Interviewer: What surface does this binder cover?

Designer: A patch of helices and loops on a bacterial protein with an NADPH-dependent FMN reductase-like domain. The structures and binding changes we discuss are all computed, not measured.

Interviewer: The target sequence is: MKISIVSSSTRTGRISHRIALALEQAITEKGHQAEVIDLAELALPPFEERFVLLENPSAELQDLNQKLIATEAFIFLSPEYNGAISSGLKNFIDLFAKDPFSAKPIGVATGSTGAMGGVRAAYQLQQNILTINAFPHPRMLMVGKMDQVIDEKGTIVDPSYGRSQDGFLSAFLDFAQRLSS

The starting minibinder, with two helices and 67 residues, is: SRARFIKETAEQAEREAKKEVREFEAVIDATQDGGRKAEDESQLREFQRLLATLLELFQGFVDVAEQ

Predicted structure:
Amino acid sequence: MKISIVSSSTRTGRISHRIALALEQAITEKGHQAEVIDLAELALPPFEERFVLLENPSAELQDLNQKLIATEAFIFLSPEYNGAISSGLKNFIDLFAKDPFSAKPIGVATGSTGAMGGVRAAYQLQQNILTINAFPHPRMLMVGKMDQVIDEKGTIVDPSYGRSQDGFLSAFLDFAQRLSS
Amino acid sequence: SRARFIKETAEQAEREAKKEVREFEAVIDATQDGGRKAEDESQLREFQRLLATLLELFQGFVDVAEQ
């Protein structure tokens, strides 16, 4: 199964990208095709119009849209900034919804340096996923103390977090596989 | 059926979320930093208040899957 992890923070020194790297490694180890879509590297323009309505979209936007259409399942990953999802993730959704996401399974992953792991961002993101006609996975990955449980290379250093991530991925992959059958 | 599967998955996720709330409560009770404790309590109360709305969102998801 081809799975795209949207790493949505564009902040210098961002921590949440570690979660994307850890997820990519674990999905690959489970025998799926994993790809990180890194919004910090893509530098998407601020939303002015939906991709489907652009007369002359850039080659970069066209390539990304084709990649999104070809993706079978998504994990949307966001830190919690100011009680909400990242501005990068909201901009990404506004640019490309709904066609690439419609009727596809989407998992929610959030993170914070506090104990709650971005619970407000996670709830908000579930609403966004429902609104773009996708199938949100009911079990979410809320990563508390994300600076302490995963290193900069995406290596899990807290075994308890490792078990939590594996439980999330096993449930999400089963959900996604059954929906595509 | 797909709708039954999705409903069963949503019910399991609700049980896991309620378990997570209890675990967060325990962590907060053990926290000595009053500022951090108050912030974590506020976030948890917000999530708990919205849990009923979250159940309604998942019911809408089940309804779409049945169409």

Every replacement is in the binder, and residues numbered above 100 are the target's. Do leucine 44 to isoleucine and leucine 57 to serine weaken binding?

Designer: No, predicted binding looks unaffected. Position 44 has no steady target contact either way. Leu57, on the second helix, rests against the target's Gln127 and Leu130, which the small serine only grazes, apparently at little cost. The start remains our reference, the best design so far, on which each step builds.

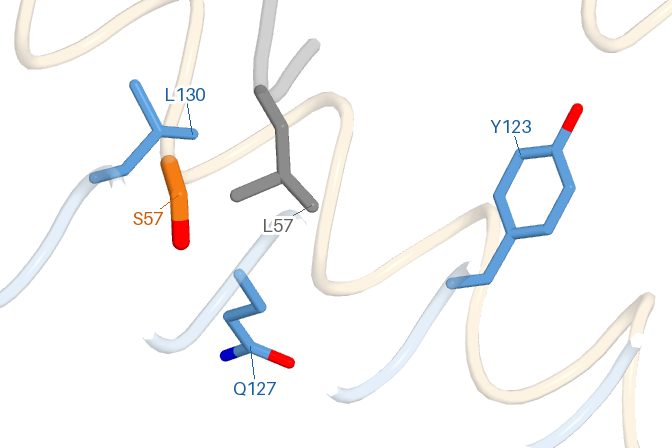
Leucine 57 to serine near Gln127 and Leu130, with the old side chain gray, the new one orange and target residues blue. Only one of the repeated predictions is pictured each time, with dashes for its possible hydrogen bonds; a bond that most other predictions lack is treated as absent in the text.

Interviewer: Assuming a variant with valine 64 to proline were built, would it beat the reference?

Designer: Probably not; they are predicted to be even. Unlike valine, proline reaches the target's Asn133 and Phe135, and binder Glu20 gains a hydrogen bond to Tyr123. Proline's strain on the helix may offset these gains.

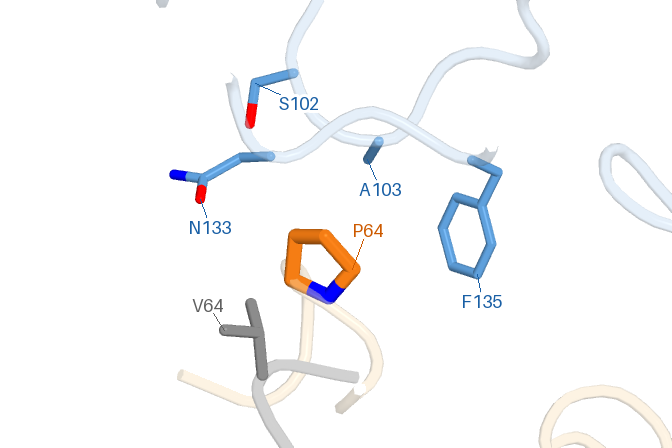
Valine 64 to proline near target Asn133 and Phe135, with the old binder overlaid on the new pose.

Interviewer: What does leucine 57 to isoleucine do to the strength of the complex?

Designer: Nothing notable in the model. These equally sized hydrophobic side chains both lie against the target's Gln127 and Leu130.

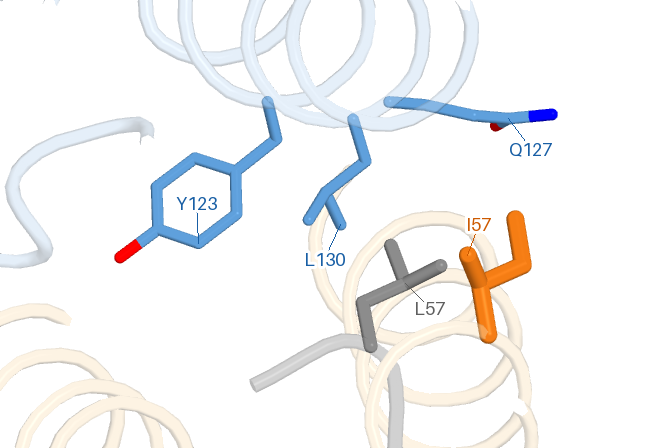
Leucine 57 to isoleucine beside target Gln127 and Leu130.

Interviewer: With phenylalanine 24 to isoleucine and phenylalanine 61 to valine, would it bind better or worse?

Designer: Neither; the prediction is about the same. Position 24, on the first helix, trades the target's Met116 for Val119. Phe61 leans on Leu130, whereas valine only brushes Leu130 and Phe135. Neither ring seems essential here.

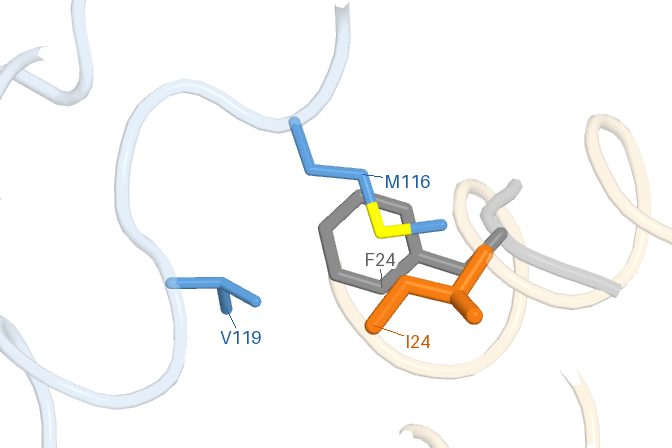
Phenylalanine 24 to isoleucine near target Met116 and Val119, with the old binder overlaid on the new pose.

Interviewer: Is leucine 54 to valine expected to enhance or reduce affinity?

Designer: It is expected to enhance it greatly. Leucine lies against the target's Tyr123, while valine meets Gln126 and Gln127. Binder Thr9, Glu20 and Phe58 gain contacts with Phe175, Val119 and Gln126 respectively, though Gln43 leaves Arg120. The shorter side chain may let both helices settle more snugly. This becomes the reference.

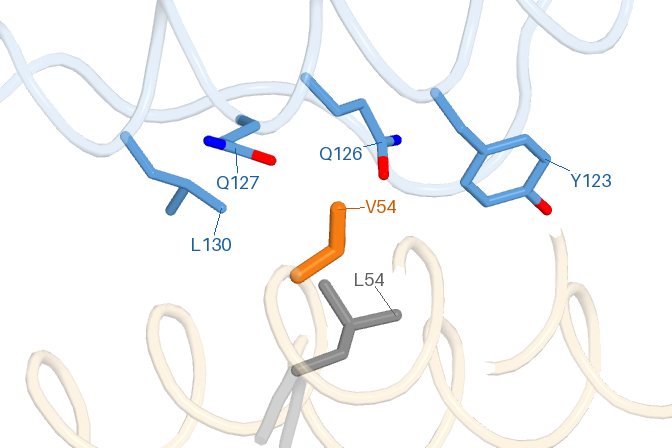
Leucine 54 to valine among target Tyr123, Gln126 and Gln127, with the old binder overlaid on the new pose.

Interviewer: Do phenylalanine 47 to leucine and leucine 50 to threonine weaken binding?

Designer: No, they strengthen predicted binding. Both keep their target partners: Val119 and Tyr123 for position 47, Tyr123 and Gln124 for 50. Binder Glu20 gains Met142, Phe24 gains Val119 and Gln43 regains Arg120, while Phe58 loses Pro138. Less bulk around Tyr123 may improve the fit, though neither replacement can be credited alone. Both enter the reference.

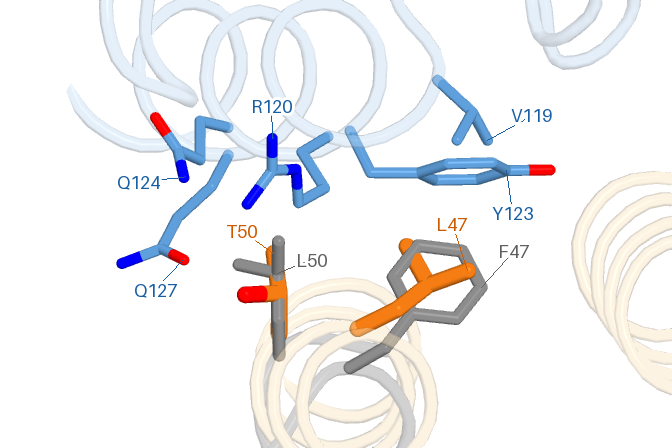
Phenylalanine 47 to leucine and leucine 50 to threonine facing target Val119, Tyr123 and Gln124.

Interviewer: If built, would a variant with leucine 51 to tyrosine and phenylalanine 58 to leucine beat that reference?

Designer: Probably not; it is predicted to fall far short. Position 51 loses the target's Tyr123, and position 58 keeps Leu130 but loses Gln126 and Pro136. Either loss of packing could be responsible.

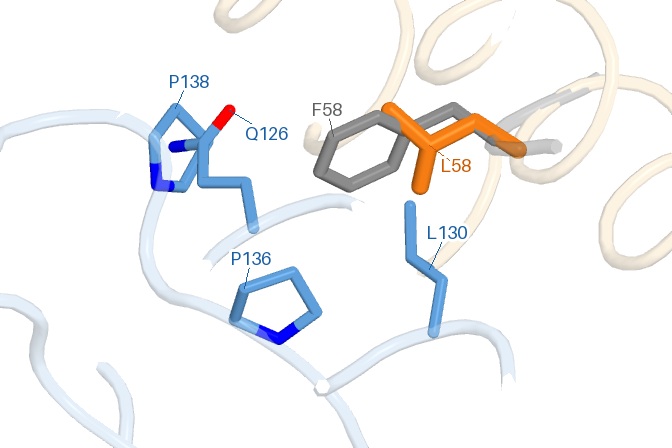
Phenylalanine 58 to leucine near target Gln126, Leu130 and Pro136.

Interviewer: What do glutamate 46 to valine and leucine 57 to aspartate do to the complex?

Designer: They weaken it in the model. Valine cannot keep Glu46's salt bridge to the target's Arg120, and aspartate gives up Gln127 while placing a charge beside hydrophobic Leu130. Binder Gln43 also loses Arg120, and Phe61 loses Asn133. Both replacements may contribute.

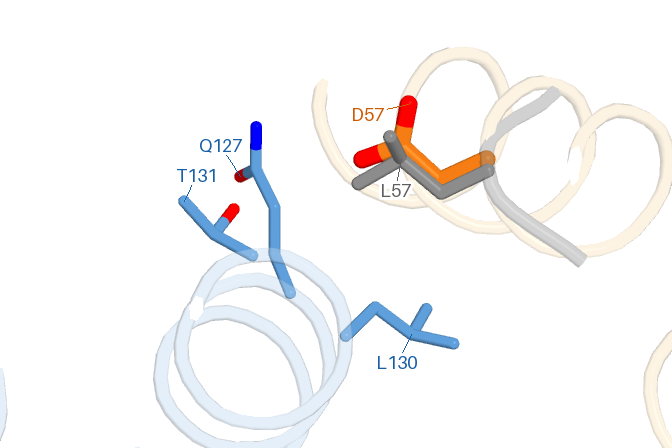
Leucine 57 to aspartate beside target Gln127, Leu130 and Thr131.

Interviewer: Would a variant with phenylalanine 58 to tryptophan bind the target better or worse than the reference?

Designer: Neither; it is predicted to bind about as well. The larger ring keeps the target's Leu130 and Pro136 and exchanges Gln126 for Phe135. Binder Val54 gains Leu130 while Glu20 loses Met142, so the changes may balance.

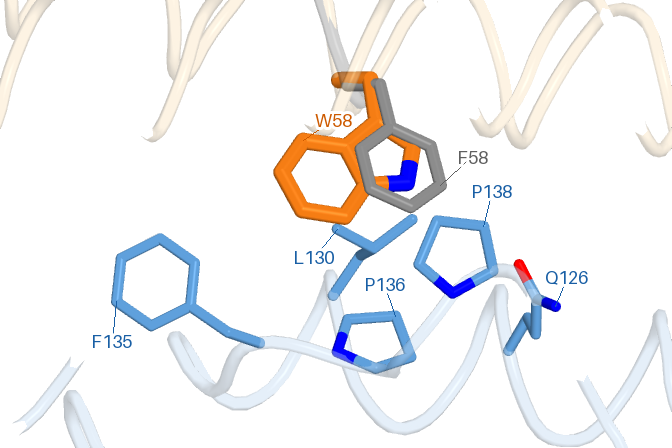
Phenylalanine 58 to tryptophan among target Leu130, Phe135 and Pro136.

Interviewer: Should phenylalanine 5 to histidine with leucine 47 to proline enhance or reduce affinity?

Designer: A large reduction is expected. Histidine keeps the target's Phe175, Arg178 and Leu179 but is more polar. Proline adds Arg120 to its position's contacts but probably distorts the second helix. Despite new contacts with Met116 and a hydrogen bond to Tyr123, binder Glu20 stops packing against Val119 and Tyr123, and Glu46's salt bridge breaks.

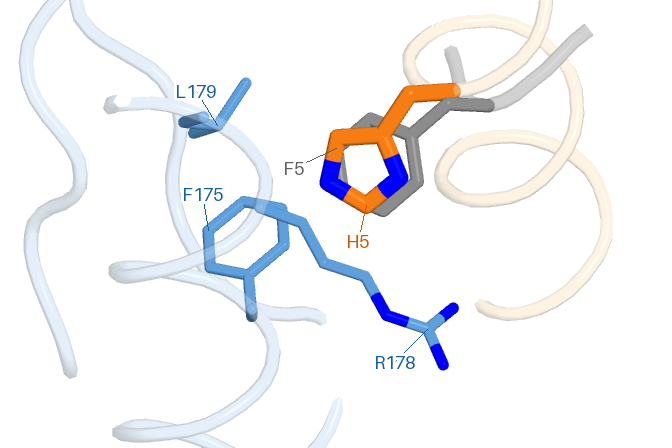
Phenylalanine 5 to histidine beside target Phe175, Arg178 and Leu179.

Interviewer: Does phenylalanine 5 to glycine weaken binding?

Designer: Yes, predicted binding drops sharply. Glycine has no side chain to cover the target's Phe175, Arg178 and Leu179, and may loosen the first helix. Nearby, binder Arg2 loses its hydrogen bond to Leu179's backbone, Ile6 its contact with Phe135, and Glu8 its salt bridge to Arg178. Phe5 appears to anchor this end.

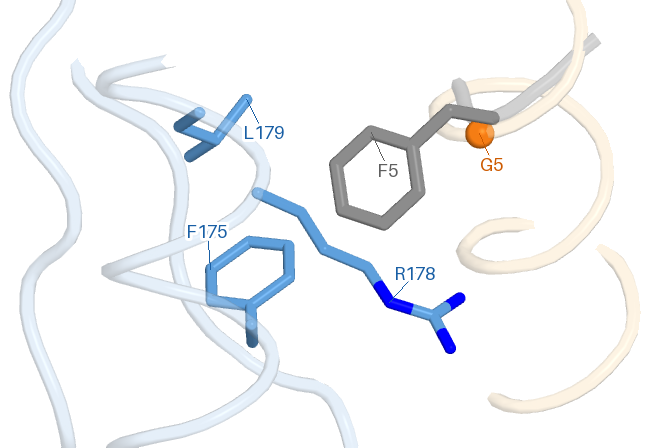
Phenylalanine 5 to glycine beside target Phe175, Arg178 and Leu179.

Interviewer: Would a variant built with arginine 2 to alanine and leucine 51 to phenylalanine outdo the reference?

Designer: Probably not; the model has it falling short. Alanine cannot hydrogen-bond to the backbone of target Leu179 as arginine does. Position 51 still touches Tyr123, but binder Glu46 loses its salt bridge. This step cannot separate the two replacements' effects.

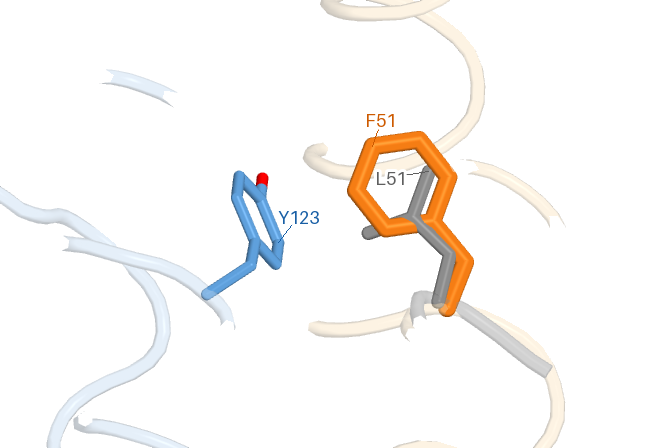
Leucine 51 to phenylalanine next to target Tyr123.

Interviewer: How do glutamate 20 to leucine and glutamate 46 to arginine affect the complex's strength?

Designer: They are predicted to weaken it greatly. Position 20 keeps the target's Val119 and Tyr123 but loses Met142. Arginine at 46 forfeits the salt bridge and may repel Arg120. Binder Phe24, Gln43 and Thr50 also lose Val119, Arg120 and Gln124 respectively.

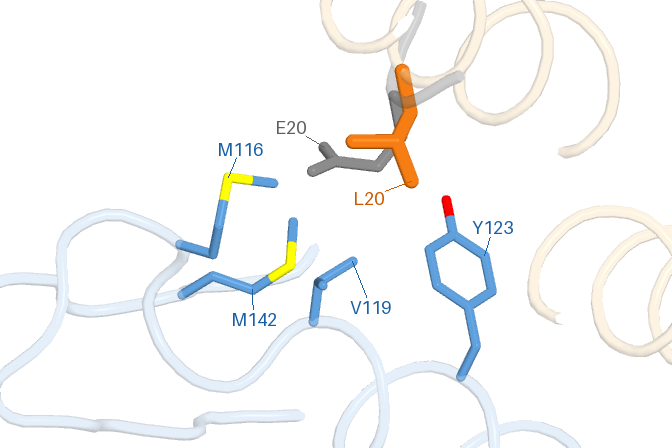
Glutamate 20 to leucine among target Val119, Tyr123 and Met142.

Interviewer: With glutamine 12 to leucine and phenylalanine 24 to tyrosine, would the design bind better or worse than the reference?

Designer: About the same, as modelled. Leucine keeps the target's Pro138 and adds Arg139, while tyrosine keeps Met116 and Val119. Binder Glu46's salt bridge disappears here too, so losing it is not always decisive.

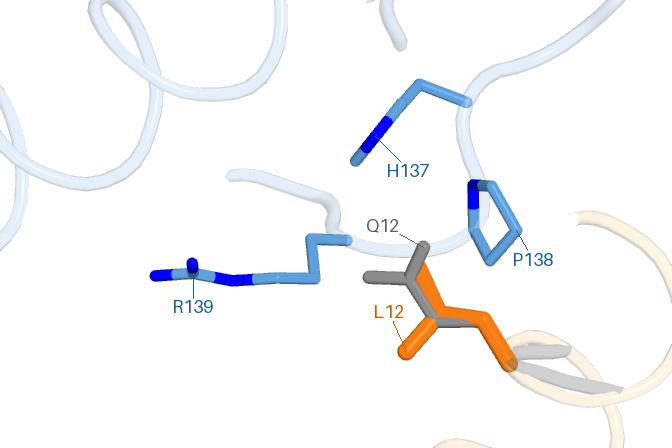
Glutamine 12 to leucine near target His137, Pro138 and Arg139.

Interviewer: Is phenylalanine 58 to tyrosine expected to raise or lower affinity?

Designer: It is expected to do neither. The ring keeps the target's Gln126, Leu130 and Pro136, and adds a hydrogen bond to Pro136's backbone. That bond may only repay the cost of taking the hydroxyl out of water.

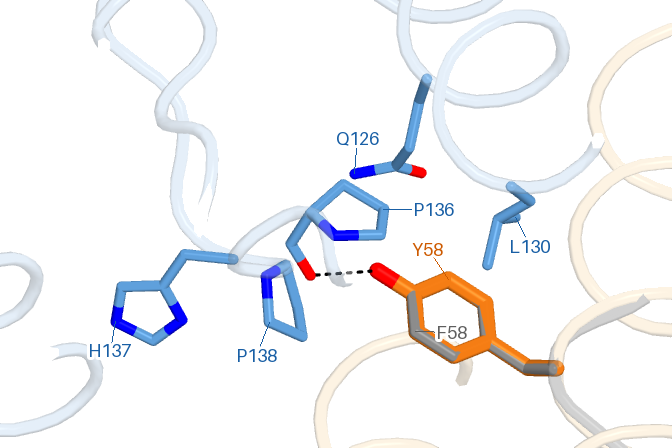
Phenylalanine 58 to tyrosine among target Gln126, Leu130 and Pro136.

Interviewer: Do glutamate 20 to alanine and aspartate 40 to leucine weaken binding?

Designer: No, they are predicted to strengthen it. Alanine keeps the target's Tyr123 while giving up Val119 and Met142, and binder Glu16 gains a backbone hydrogen bond with Tyr123. Leu40 just grazes Met116, where aspartate has no steady contact. Shedding bulk or charge may help, but the credit belongs to the pair, and both are kept.

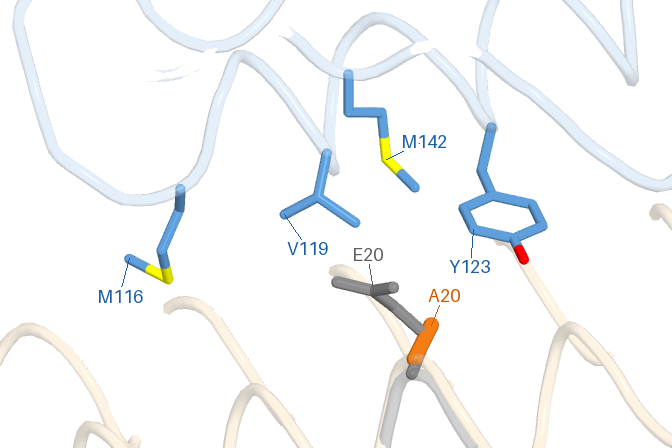
Glutamate 20 to alanine among target Val119, Tyr123 and Met142.

Interviewer: Which design comes out best?

Designer: That one, predicted to bind far better than the start. It carries leucine 54 to valine, phenylalanine 47 to leucine, leucine 50 to threonine, glutamate 20 to alanine and aspartate 40 to leucine.

Its sequence is: SRARFIKETAEQAEREAKKAVREFEAVIDATQDGGRKAELESQLRELQRTLATVLELFQGFVDVAEQ

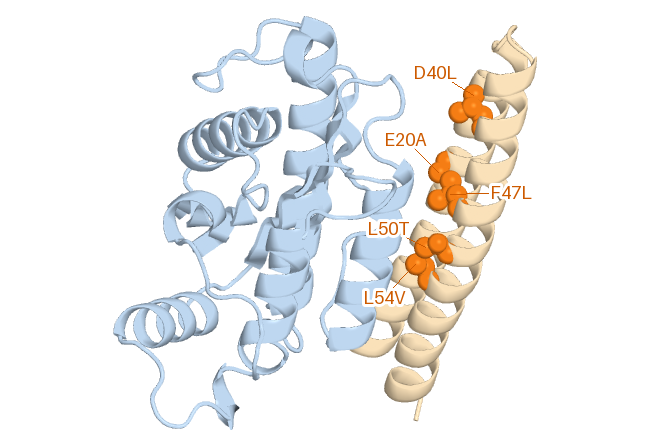
The final complex, with the target pale blue, the binder pale orange and side chains differing from the start as orange spheres.

Interviewer: So what does this target want from a binder?

Designer: The predictions favor compact side chains against the target helix bearing Tyr123: most clearly Val54, then Leu47 with Thr50, and Ala20 in combination with Leu40. They favor Phe5 over the target's Phe175 and Leu179 and, on evidence from paired replacements, Leu51 against Tyr123, an aromatic ring at 58 by Leu130 and Pro136, and Glu46 opposite Arg120. Binder positions 12, 24, 61 and 64 look more forgiving.

The predictions disfavor glycine at 5 and, less separably, histidine there, proline at 47, arginine at 46, aspartate at 57 and rings at 51. Overall fit seems to matter more than simply adding contacts.